# Fitting a nanobody to a DUF1877 family protein

How can one binder suit a surface that is partly oily and partly charged? This site on a DUF1877 family protein from Streptomyces combines hydrophobic side chains on its strands with acidic and basic groups close together. Burying hydrocarbon generally favors association, while burying a charge costs it its water and calls for a partner in return.

The target sequence: MSLLVEVFVREPDGKRRILDVPDGVYQSGGFESWRTTVWGSEFVRSLGARFLPVLAEDDLYVEAEDVPGFQREVALLRSRLDEFAHGTHRPRTVEEHRHQIDTRLRIIEESSRKALEIGGGVLIW

The starting nanobody: EVQLVESGGGLVQPGRSLTLSCAASGFIIDDQKMGWYRQAPGKQRELVAAILLNRTQYADSVKGRFTISRDNAKNSIYLQMNSLRPEDTALYYCARRFTAGGRRVYVWGQGTQVTVSS

Structure prediction before any mutation:
Amino acid sequence: MSLLVEVFVREPDGKRRILDVPDGVYQSGGFESWRTTVWGSEFVRSLGARFLPVLAEDDLYVEAEDVPGFQREVALLRSRLDEFAHGTHRPRTVEEHRHQIDTRLRIIEESSRKALEIGGGVLIW
Amino acid sequence: EVQLVESGGGLVQPGRSLTLSCAASGFIIDDQKMGWYRQAPGKQRELVAAILLNRTQYADSVKGRFTISRDNAKNSIYLQMNSLRPEDTALYYCARRFTAGGRRVYVWGQGTQVTVSS
């Protein structure tokens, strides 16, 4: 797996701690190349996305206070899934790519829901 | 000045173990993305293991044999390499990856040679 989607909490000393994930839980945020070709793509940037394009240059930390905004960004991308897939599918077919990005958006959405539930954040690295 | 200094490389027989060390100076490693990379002759540098906070990742080729660890008190990371194979022969680098001025930046050590041969 190239990118991992994690949930973290801030400890009383202000340091982040990544939550343990049971073996076999699928945490993929996509291929490493997706930093620039999918999450940092012109399509995603053109929608005014503020969080996922960070992956083109760095790891993405979404602090607890920003999780609701991140959830809205993910929902926006899911609502435009067909356009998203058409604009970013190479070298895969549009159909295969649409399935792959939809799968990762669902993983990110689930992690965001967990983060919100516990007052934590999301990390993609 | 930020520096990473690797040590612990050497010549060993297949099946043996080595521990690599990387001492960092000029920054505190506690919450930094740190990693071990390797480069065999004629090949591209590849990630071997990474550590970020309480999480680790490994290349498939070393999973179960290599263990990355961090000692915050010594400002150092380590690579325990067990069950070494000839294909593990490479120059091993310690690295820190971060962002400065909106660009991905690496700080590399000088590398330490690991040679696995009969």
């Amino acid at each position: 797996m190239s990118l991992l989607v994690e949930v973290f909490v801030r400890e009383p000393d202000g340091k982040r701690r990544i939550l343990d994930v049971p073996d076999g839980v699928y945490q993929s945020g996509g291929f490493e190349s997706w930093r620039t070709t999918v999450w940092g793509s012109e399509f995603v940037r053109s929608l005014g996305a503020r969080f996922l394009p960070v992956l083109a240059e760095d790891d993405l930390y979404v602090e607890a206070e920003d999780v609701p905004g991140f959830q809205r960004e993910v929902a926006l991308l899911r609502s435009r899934l067909d356009e998203f897939a058409h604009g970013t599918h190479r070298p895969r077919t549009v159909e295969e790519h649409r399935h792959q990005i939809d799968t990762r958006l669902r993983i990110i959405e689930e992690s965001s829901r967990k983060a919100l539930e516990i007052g934590g954040g999301v990390l993609i690295w | 000045e930020v520096q990473l200094v690797e040590s612990g490389g050497g010549l060993v027989q297949p099946g043996r173990s080595l521990t690599l060390s990387c001492a960092a100076s000029g920054f505190i490693i506690d919450d930094q993305k740190m990693g071990w990379y390797r480069q065999a002759p004629g090949k591209q540098r590849e990630l071997v293991a990474a550590i970020l906070l309480n999480r680790t990742q490994y290349a498939d080729s070393v999973k179960g044999r290599f263990t990355i660890s961090r000692d915050n008190a010594k400002n150092s990371i380590y690579l325990q390499m067990n069950s070494l194979r000839p294909e593990d022969t490479a120059l091993y680098y310690c690295a820190r990856r971060f962002t400065a001025g909106g660009r991905r930046v690496y700080v590399w050590g000088q590398g330490t040679q690991v040679t696995v041969s009969s």

All structures and binding outcomes here come from a predictive model, and none has been measured. Each variant is built on the best design so far, the incumbent, and compared with it. Numbering runs sequentially along each chain, without an antibody scheme.

## R55Y/R104S

Can you say whether R55Y/R104S raises predicted binding? It doesn't; it lowers it.

In the incumbent, CDR2 Arg55 forms a salt bridge with target Glu6, hydrogen-bonds to Gln27 and rests against Ile18. CDR3 Arg104 sits near the like charge of target Arg35. The variant cannot be placed reliably, so neither edit can be singled out.

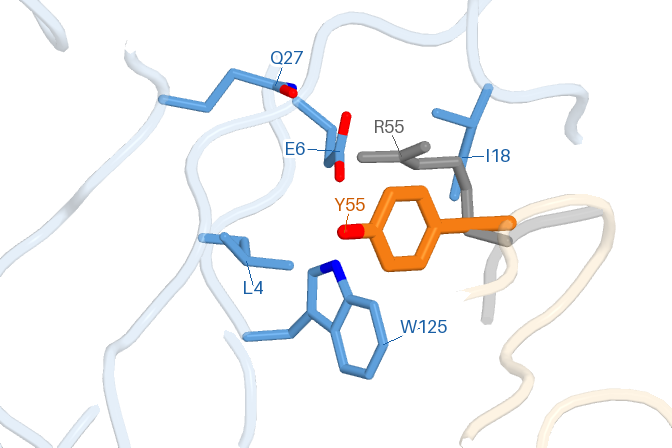
R55Y, with the old side chain gray, the new one orange and target residues including Glu6, Ile18 and Gln27 blue. The close-ups each come from a single predicted structure, whose polar contacts are dashed; the text goes by what most predictions agree on, which may be fewer bonds.

## L52G

In the model, does L52G tighten or loosen the complex? It loosens it.

CDR2 Leu52 lies against target Trp125. Glycine has no side chain to cover that ring, which plausibly explains the loss, although the variant's position is uncertain.

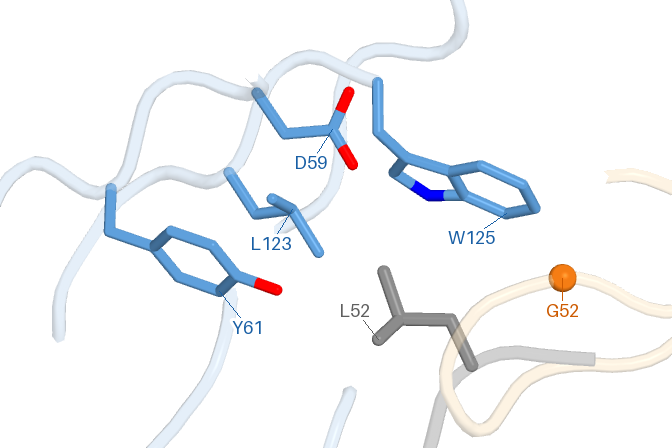
L52G beside target Tyr61, Leu123 and Trp125.

## T99L/G102R

May I ask whether T99L/G102R is bad news for predicted binding? No, neither good nor bad, and the incumbent stays.

In CDR3, Thr99 hydrogen-bonds to target Asp58 and the backbone of Glu57, while Gly102 only grazes that glutamate. Leucine lacks threonine's hydroxyl, and arginine might compensate near these acids, but without a dependable structure the tie remains unexplained.

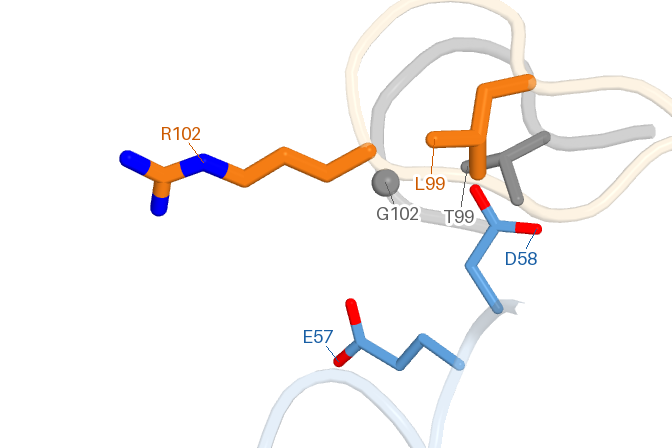
T99L/G102R near target Glu57 and Asp58.

## K33Y/R104F

Should we expect K33Y/R104F to leave modelled binding intact, or change it? Change it, greatly for the better. This variant becomes the incumbent.

In CDR1, Tyr33 keeps lysine's contact with target Trp125 but gives up its salt bridge with Asp59. Binder Phe104 settles against target Arg35 and Asp58. Both old side chains hold positive charge near Arg35, so reduced repulsion and added packing probably contribute, though the edits' shares cannot be separated.

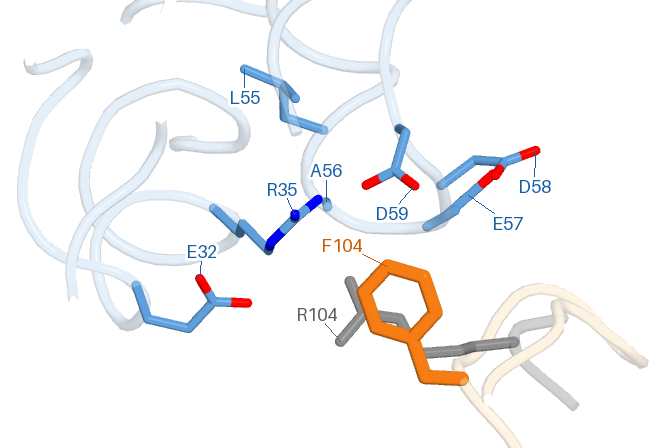
R104F among target residues including Arg35, Glu57 and Asp58.

## L53R/G102A

How does L53R/G102A fare against the target compared with the incumbent? It is predicted to fare far worse.

CDR2 Leu53 contacts target Ile18, and binder Gly102 is at the fringe, by target Glu57. An arginine at 53 could bring unwelcome charge to a hydrophobic contact near target Arg16. That is conjecture, since no reliable arrangement emerges and alanine may also affect CDR3.

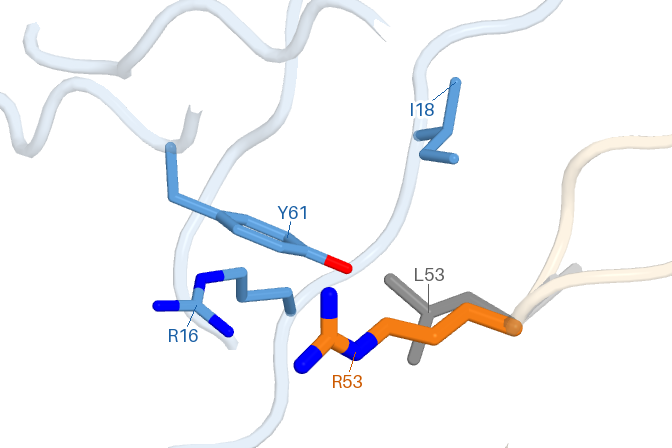
L53R laid onto the earlier design's pose, with target Arg16, Ile18 and Tyr61.

## L52Y

Does L52Y raise predicted binding? It doesn't; it lowers it sharply.

Binder Leu52 nestles against target Trp125, and with tyrosine there the model finds no convincing fit. Since glycine also loses, the position seems to need a hydrophobic side chain of moderate size.

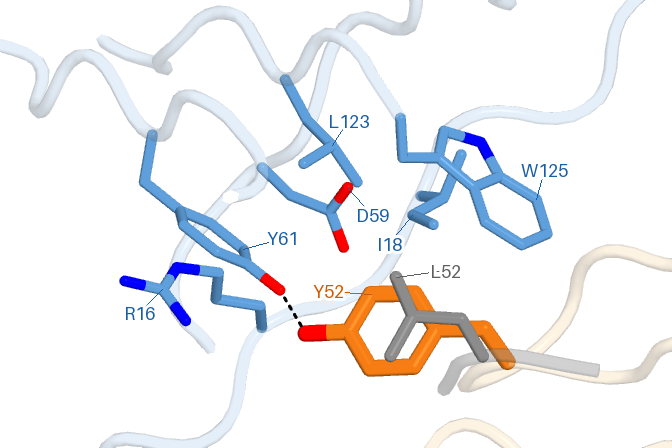
L52Y with target residues including Tyr61, Leu123 and Trp125.

## N54S/T99R

Does N54S/T99R tighten or loosen the computed complex? It loosens it.

CDR2 Asn54 leans on target Ile18 and hydrogen-bonds to its backbone, whereas serine hardly reaches it. Binder Arg99 trades threonine's hydrogen bonds for a salt bridge with target Glu57, which binder Phe104 now also touches. The new contacts apparently fail to repay those lost across the two positions.

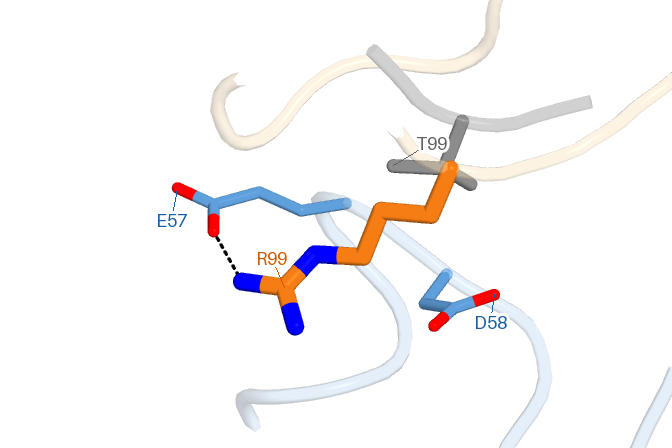
T99R beside target Glu57 and Asp58.

## T99F

Is T99F bad news for predicted binding? Yes, very bad news.

Binder Phe99 lies against target Glu57 and Asp58 without threonine's hydrogen bonds, and binder Asn54 gains contact with target Arg17. A bulky ring probably suits this acidic patch poorly. Losing the hydroxyl may not be the whole explanation, because T99L/G102R loses it too and holds level.

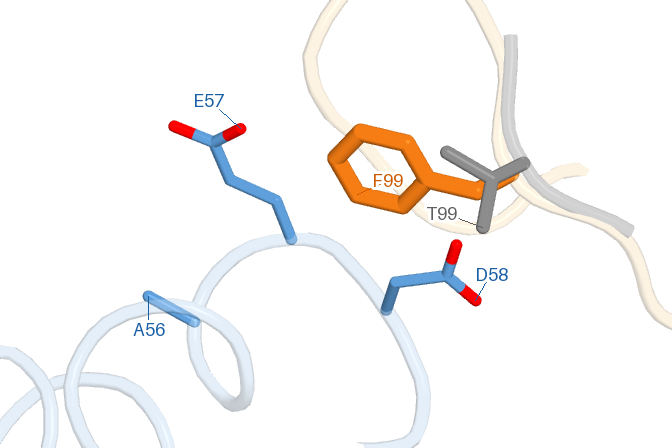
T99F with target Ala56, Glu57 and Asp58.

## R55S

Should we expect R55S to preserve computed binding, or change it? Change it, much for the better, and the edit is carried forward.

Binder Ser55 replaces arginine's salt bridge to target Glu6 with a hydrogen bond, keeps contact with Ile18 and adds Trp125. Binder Leu52 now also reaches target Leu123. A small polar residue seems to let CDR2 sit closer while still giving the glutamate a partner, which can be worth more than pairing opposite charges.

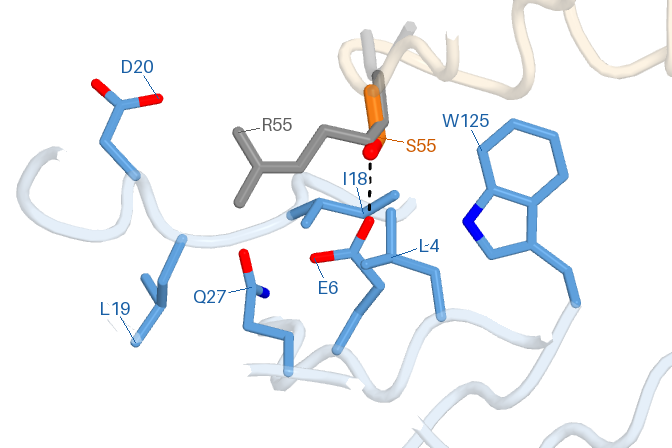
R55S among target residues including Glu6, Ile18 and Trp125.

## Q57M

How does the Q57M variant compare with the incumbent? It fares about equally in the model and is not kept.

CDR2 Gln57 contacts target Met1, Leu4 and Trp125, and hydrogen-bonds to the tryptophan's backbone. Methionine retains the packing without the bond, suggesting that the bond is dispensable when a similarly sized hydrophobic chain fills the space.

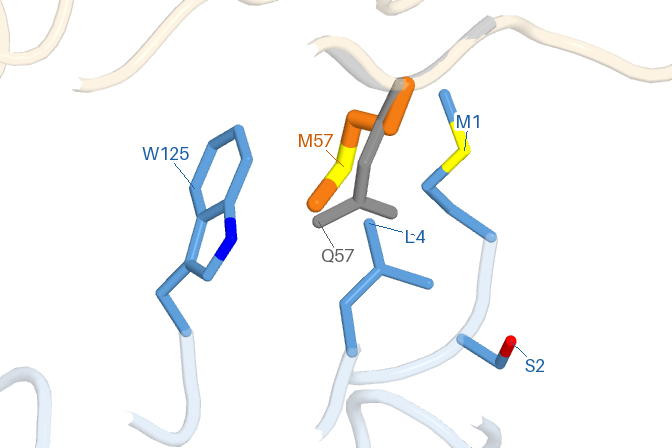
Q57M beside target Met1, Leu4 and Trp125.

## A59L

Can you say whether A59L raises modelled binding? It doesn't; binding is about flat, and alanine stays.

CDR2 Ala59 only brushes target Met1, and so does leucine. The added hydrocarbon apparently finds little to cover.

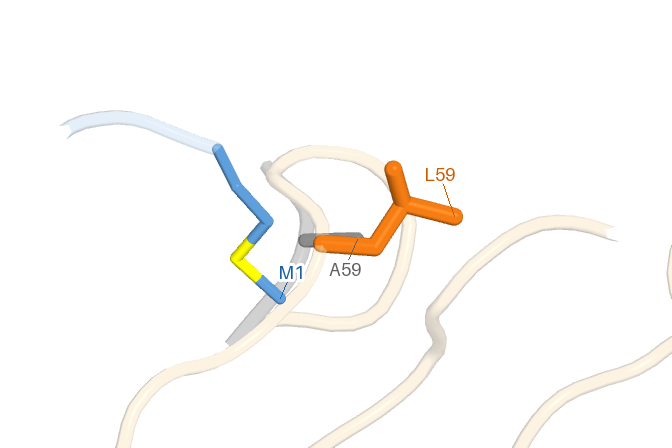
A59L near target Met1.

## G102E

In the model, does G102E tighten or loosen the complex? Neither; it is essentially unchanged, and the incumbent stands.

Where binder Gly102 scarcely meets target Glu57, glutamate presses against it, as does binder Phe104. The extra packing may be offset by repulsion between the acids.

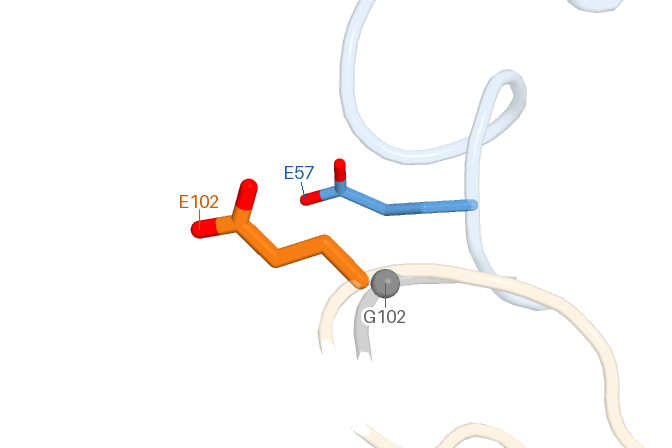
G102E beside target Glu57.

## L52W/Q57L

May I ask whether L52W/Q57L is bad news for computed binding? Yes, the loss is large.

The incumbent's Leu52 fits against target Leu123 and Trp125, and its Gln57 against target Met1, Leu4 and Trp125. The variant's contacts cannot be read with confidence. Crowding at 52 would agree with L52Y, but Q57L may contribute.

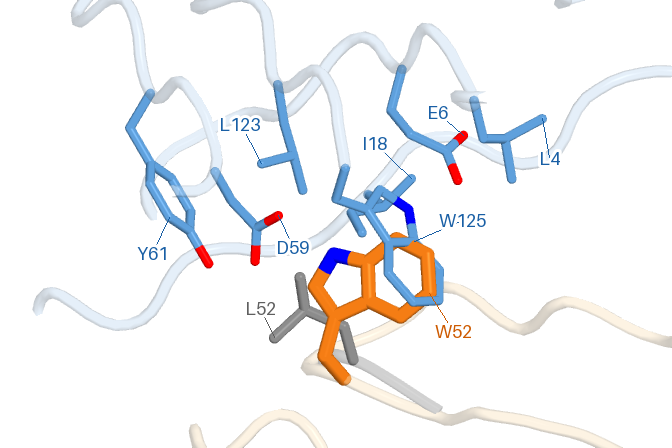
L52W laid onto the earlier design's pose, near target Tyr61, Leu123 and Trp125.

## A50I/Y58K

Should we expect A50I/Y58K to leave predicted binding intact, or change it? Leave it roughly intact, so neither edit is kept.

In CDR2, residue 50 touches target Trp125 as either alanine or isoleucine, and residue 58 only skims target Met1 as either tyrosine or lysine. Binder Asp30 gains a salt bridge with target Lys15, without evident net benefit.

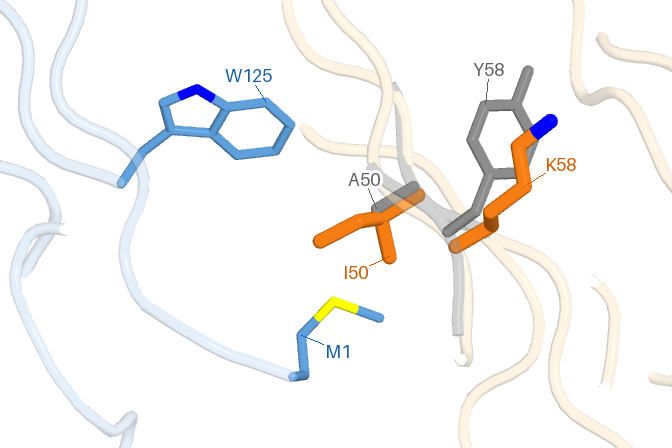
A50I/Y58K with target Met1 and Trp125.

## S55R/R97H

How does S55R/R97H fare compared with the incumbent? Far worse, the model predicts.

The first edit undoes binder Ser55, with its hydrogen bond to target Glu6. The second removes CDR3 Arg97, which pairs with target Asp59 despite lying near Arg35. The resulting arrangement is uncertain. The reversal alone could explain the drop, so little can be concluded about histidine.

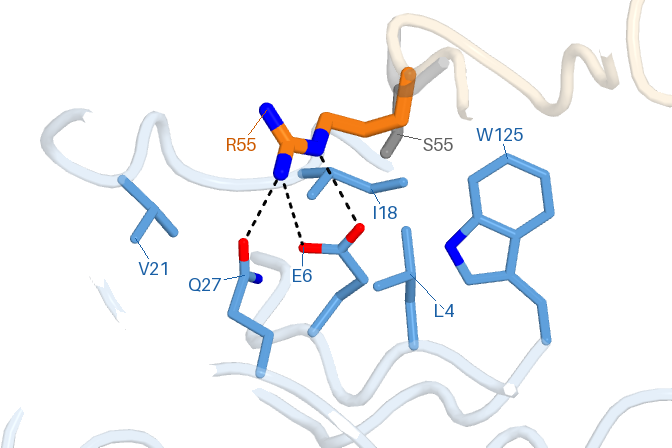
S55R among target residues including Glu6, Ile18 and Trp125.

## L52K/L53W

Does L52K/L53W raise predicted binding? It doesn't; it lowers it steeply.

Binder Lys52 keeps contact with target Trp125 and loses Leu123, while forming a salt bridge with Asp59 and a hydrogen bond to Tyr61. Binder Trp53 retains target Arg16 and Ile18, adds Lys15 and also hydrogen-bonds to Tyr61. These richer contacts do not explain the loss; the cost of burying lysine or accommodating tryptophan might.

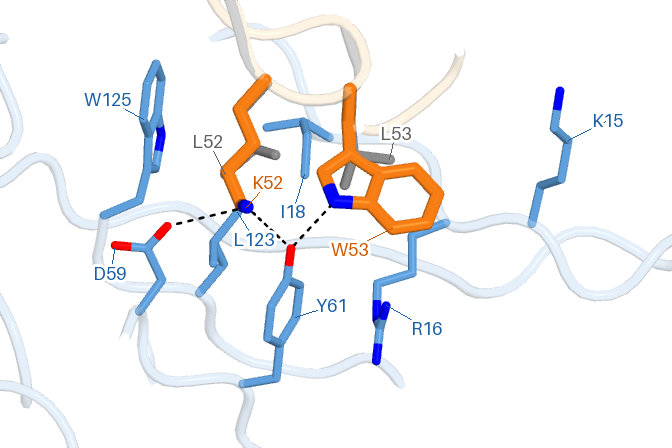
L52K/L53W with target residues including Ile18, Asp59, Tyr61 and Trp125.

## L53I/T99S

Does L53I/T99S tighten or loosen the modelled complex? It tightens it, and the variant becomes the incumbent.

Binder Ile53 meets target Arg16 and Ile18 just as leucine does. Binder Ser99 keeps the hydrogen bond to the backbone of target Glu57 and still touches Asp58, though without bonding to it. Binder Asp30 gains a salt bridge with target Lys15, but that also occurs in the neutral A50I/Y58K variant. A subtly better fit is plausible, from either edit or both.

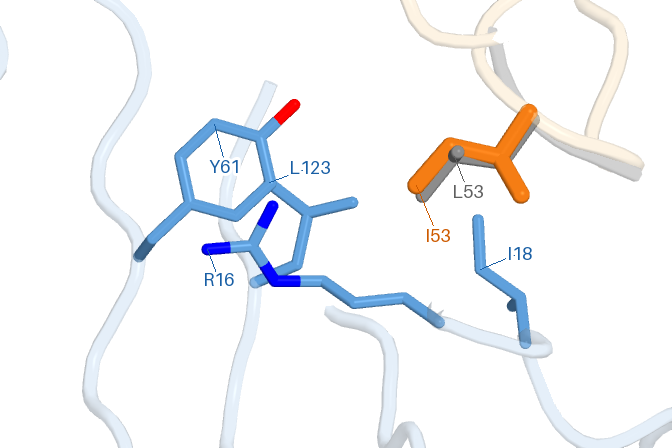
L53I beside target Arg16, Ile18, Tyr61 and Leu123.

## Q57R/F104Q

Is Q57R/F104Q bad news for predicted binding? Yes, by a wide margin.

Binder Arg57 preserves glutamine's contacts and adds a hydrogen bond to the backbone of target Ser2. Binder Gln104 makes only glancing contact where phenylalanine covers target Arg35 and Asp58. Elsewhere, binder Arg97 gains a salt bridge with target Glu32, but binder Asp30 loses its bridge to target Lys15, and binder Ser55 its contact with target Trp125. Removing the ring is a likely cause, although it is not tested alone.

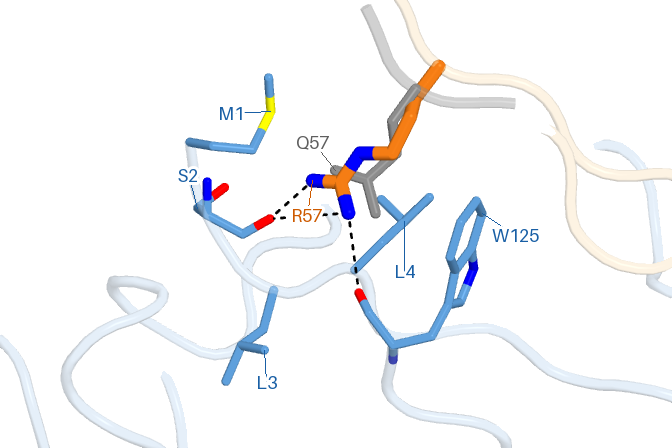
Q57R with target residues including Met1, Ser2, Leu4 and Trp125.

## What this target wants from a binder

The best design carries K33Y/L53I/R55S/T99S/R104F and is predicted to bind far better than the start, with a confidently modelled interface.

Its sequence: EVQLVESGGGLVQPGRSLTLSCAASGFIIDDQYMGWYRQAPGKQRELVAAILINSTQYADSVKGRFTISRDNAKNSIYLQMNSLRPEDTALYYCARRFSAGGRFVYVWGQGTQVTVSS

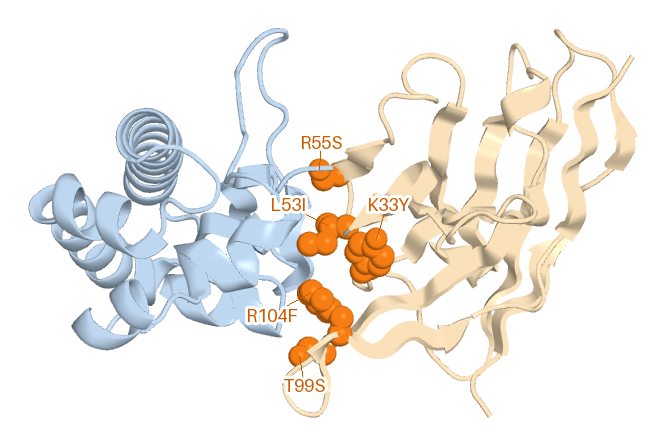
The whole final complex, with the target pale blue, the binder pale orange and side chains that differ from the start as orange spheres.

The predictions favor close packing around target Trp125, supplied by binder Tyr33, Ala50, Leu52, Ser55 and Gln57. Position 52 does best with leucine and position 55 with a small hydrogen-bonding partner for target Glu6, while 57 accepts glutamine or methionine. Alongside them, the binder's aliphatic Ile53 and backbone-bonding Asn54 hold target Ile18.

On the charged side, the favored binder places Phe104 over target Arg35 and Asp58, and a small hydroxyl residue at 99 against the backbone of target Glu57. It retains salt bridges from its Arg97 to target Asp59 and from its Asp30 to target Lys15. The preferences at binder positions 33, 53, 54, 97 and 104 rest on paired edits and are less certain.

The modelled results argue against glycine or a large ring at binder position 52, a long side chain at 55, phenylalanine at 99, and probably extra positive charge near target Arg35. Edits at the binder's peripheral positions 58, 59 and 102 show no gain. Overall, the predictions favor side chains sized to their space over those that merely add contacts.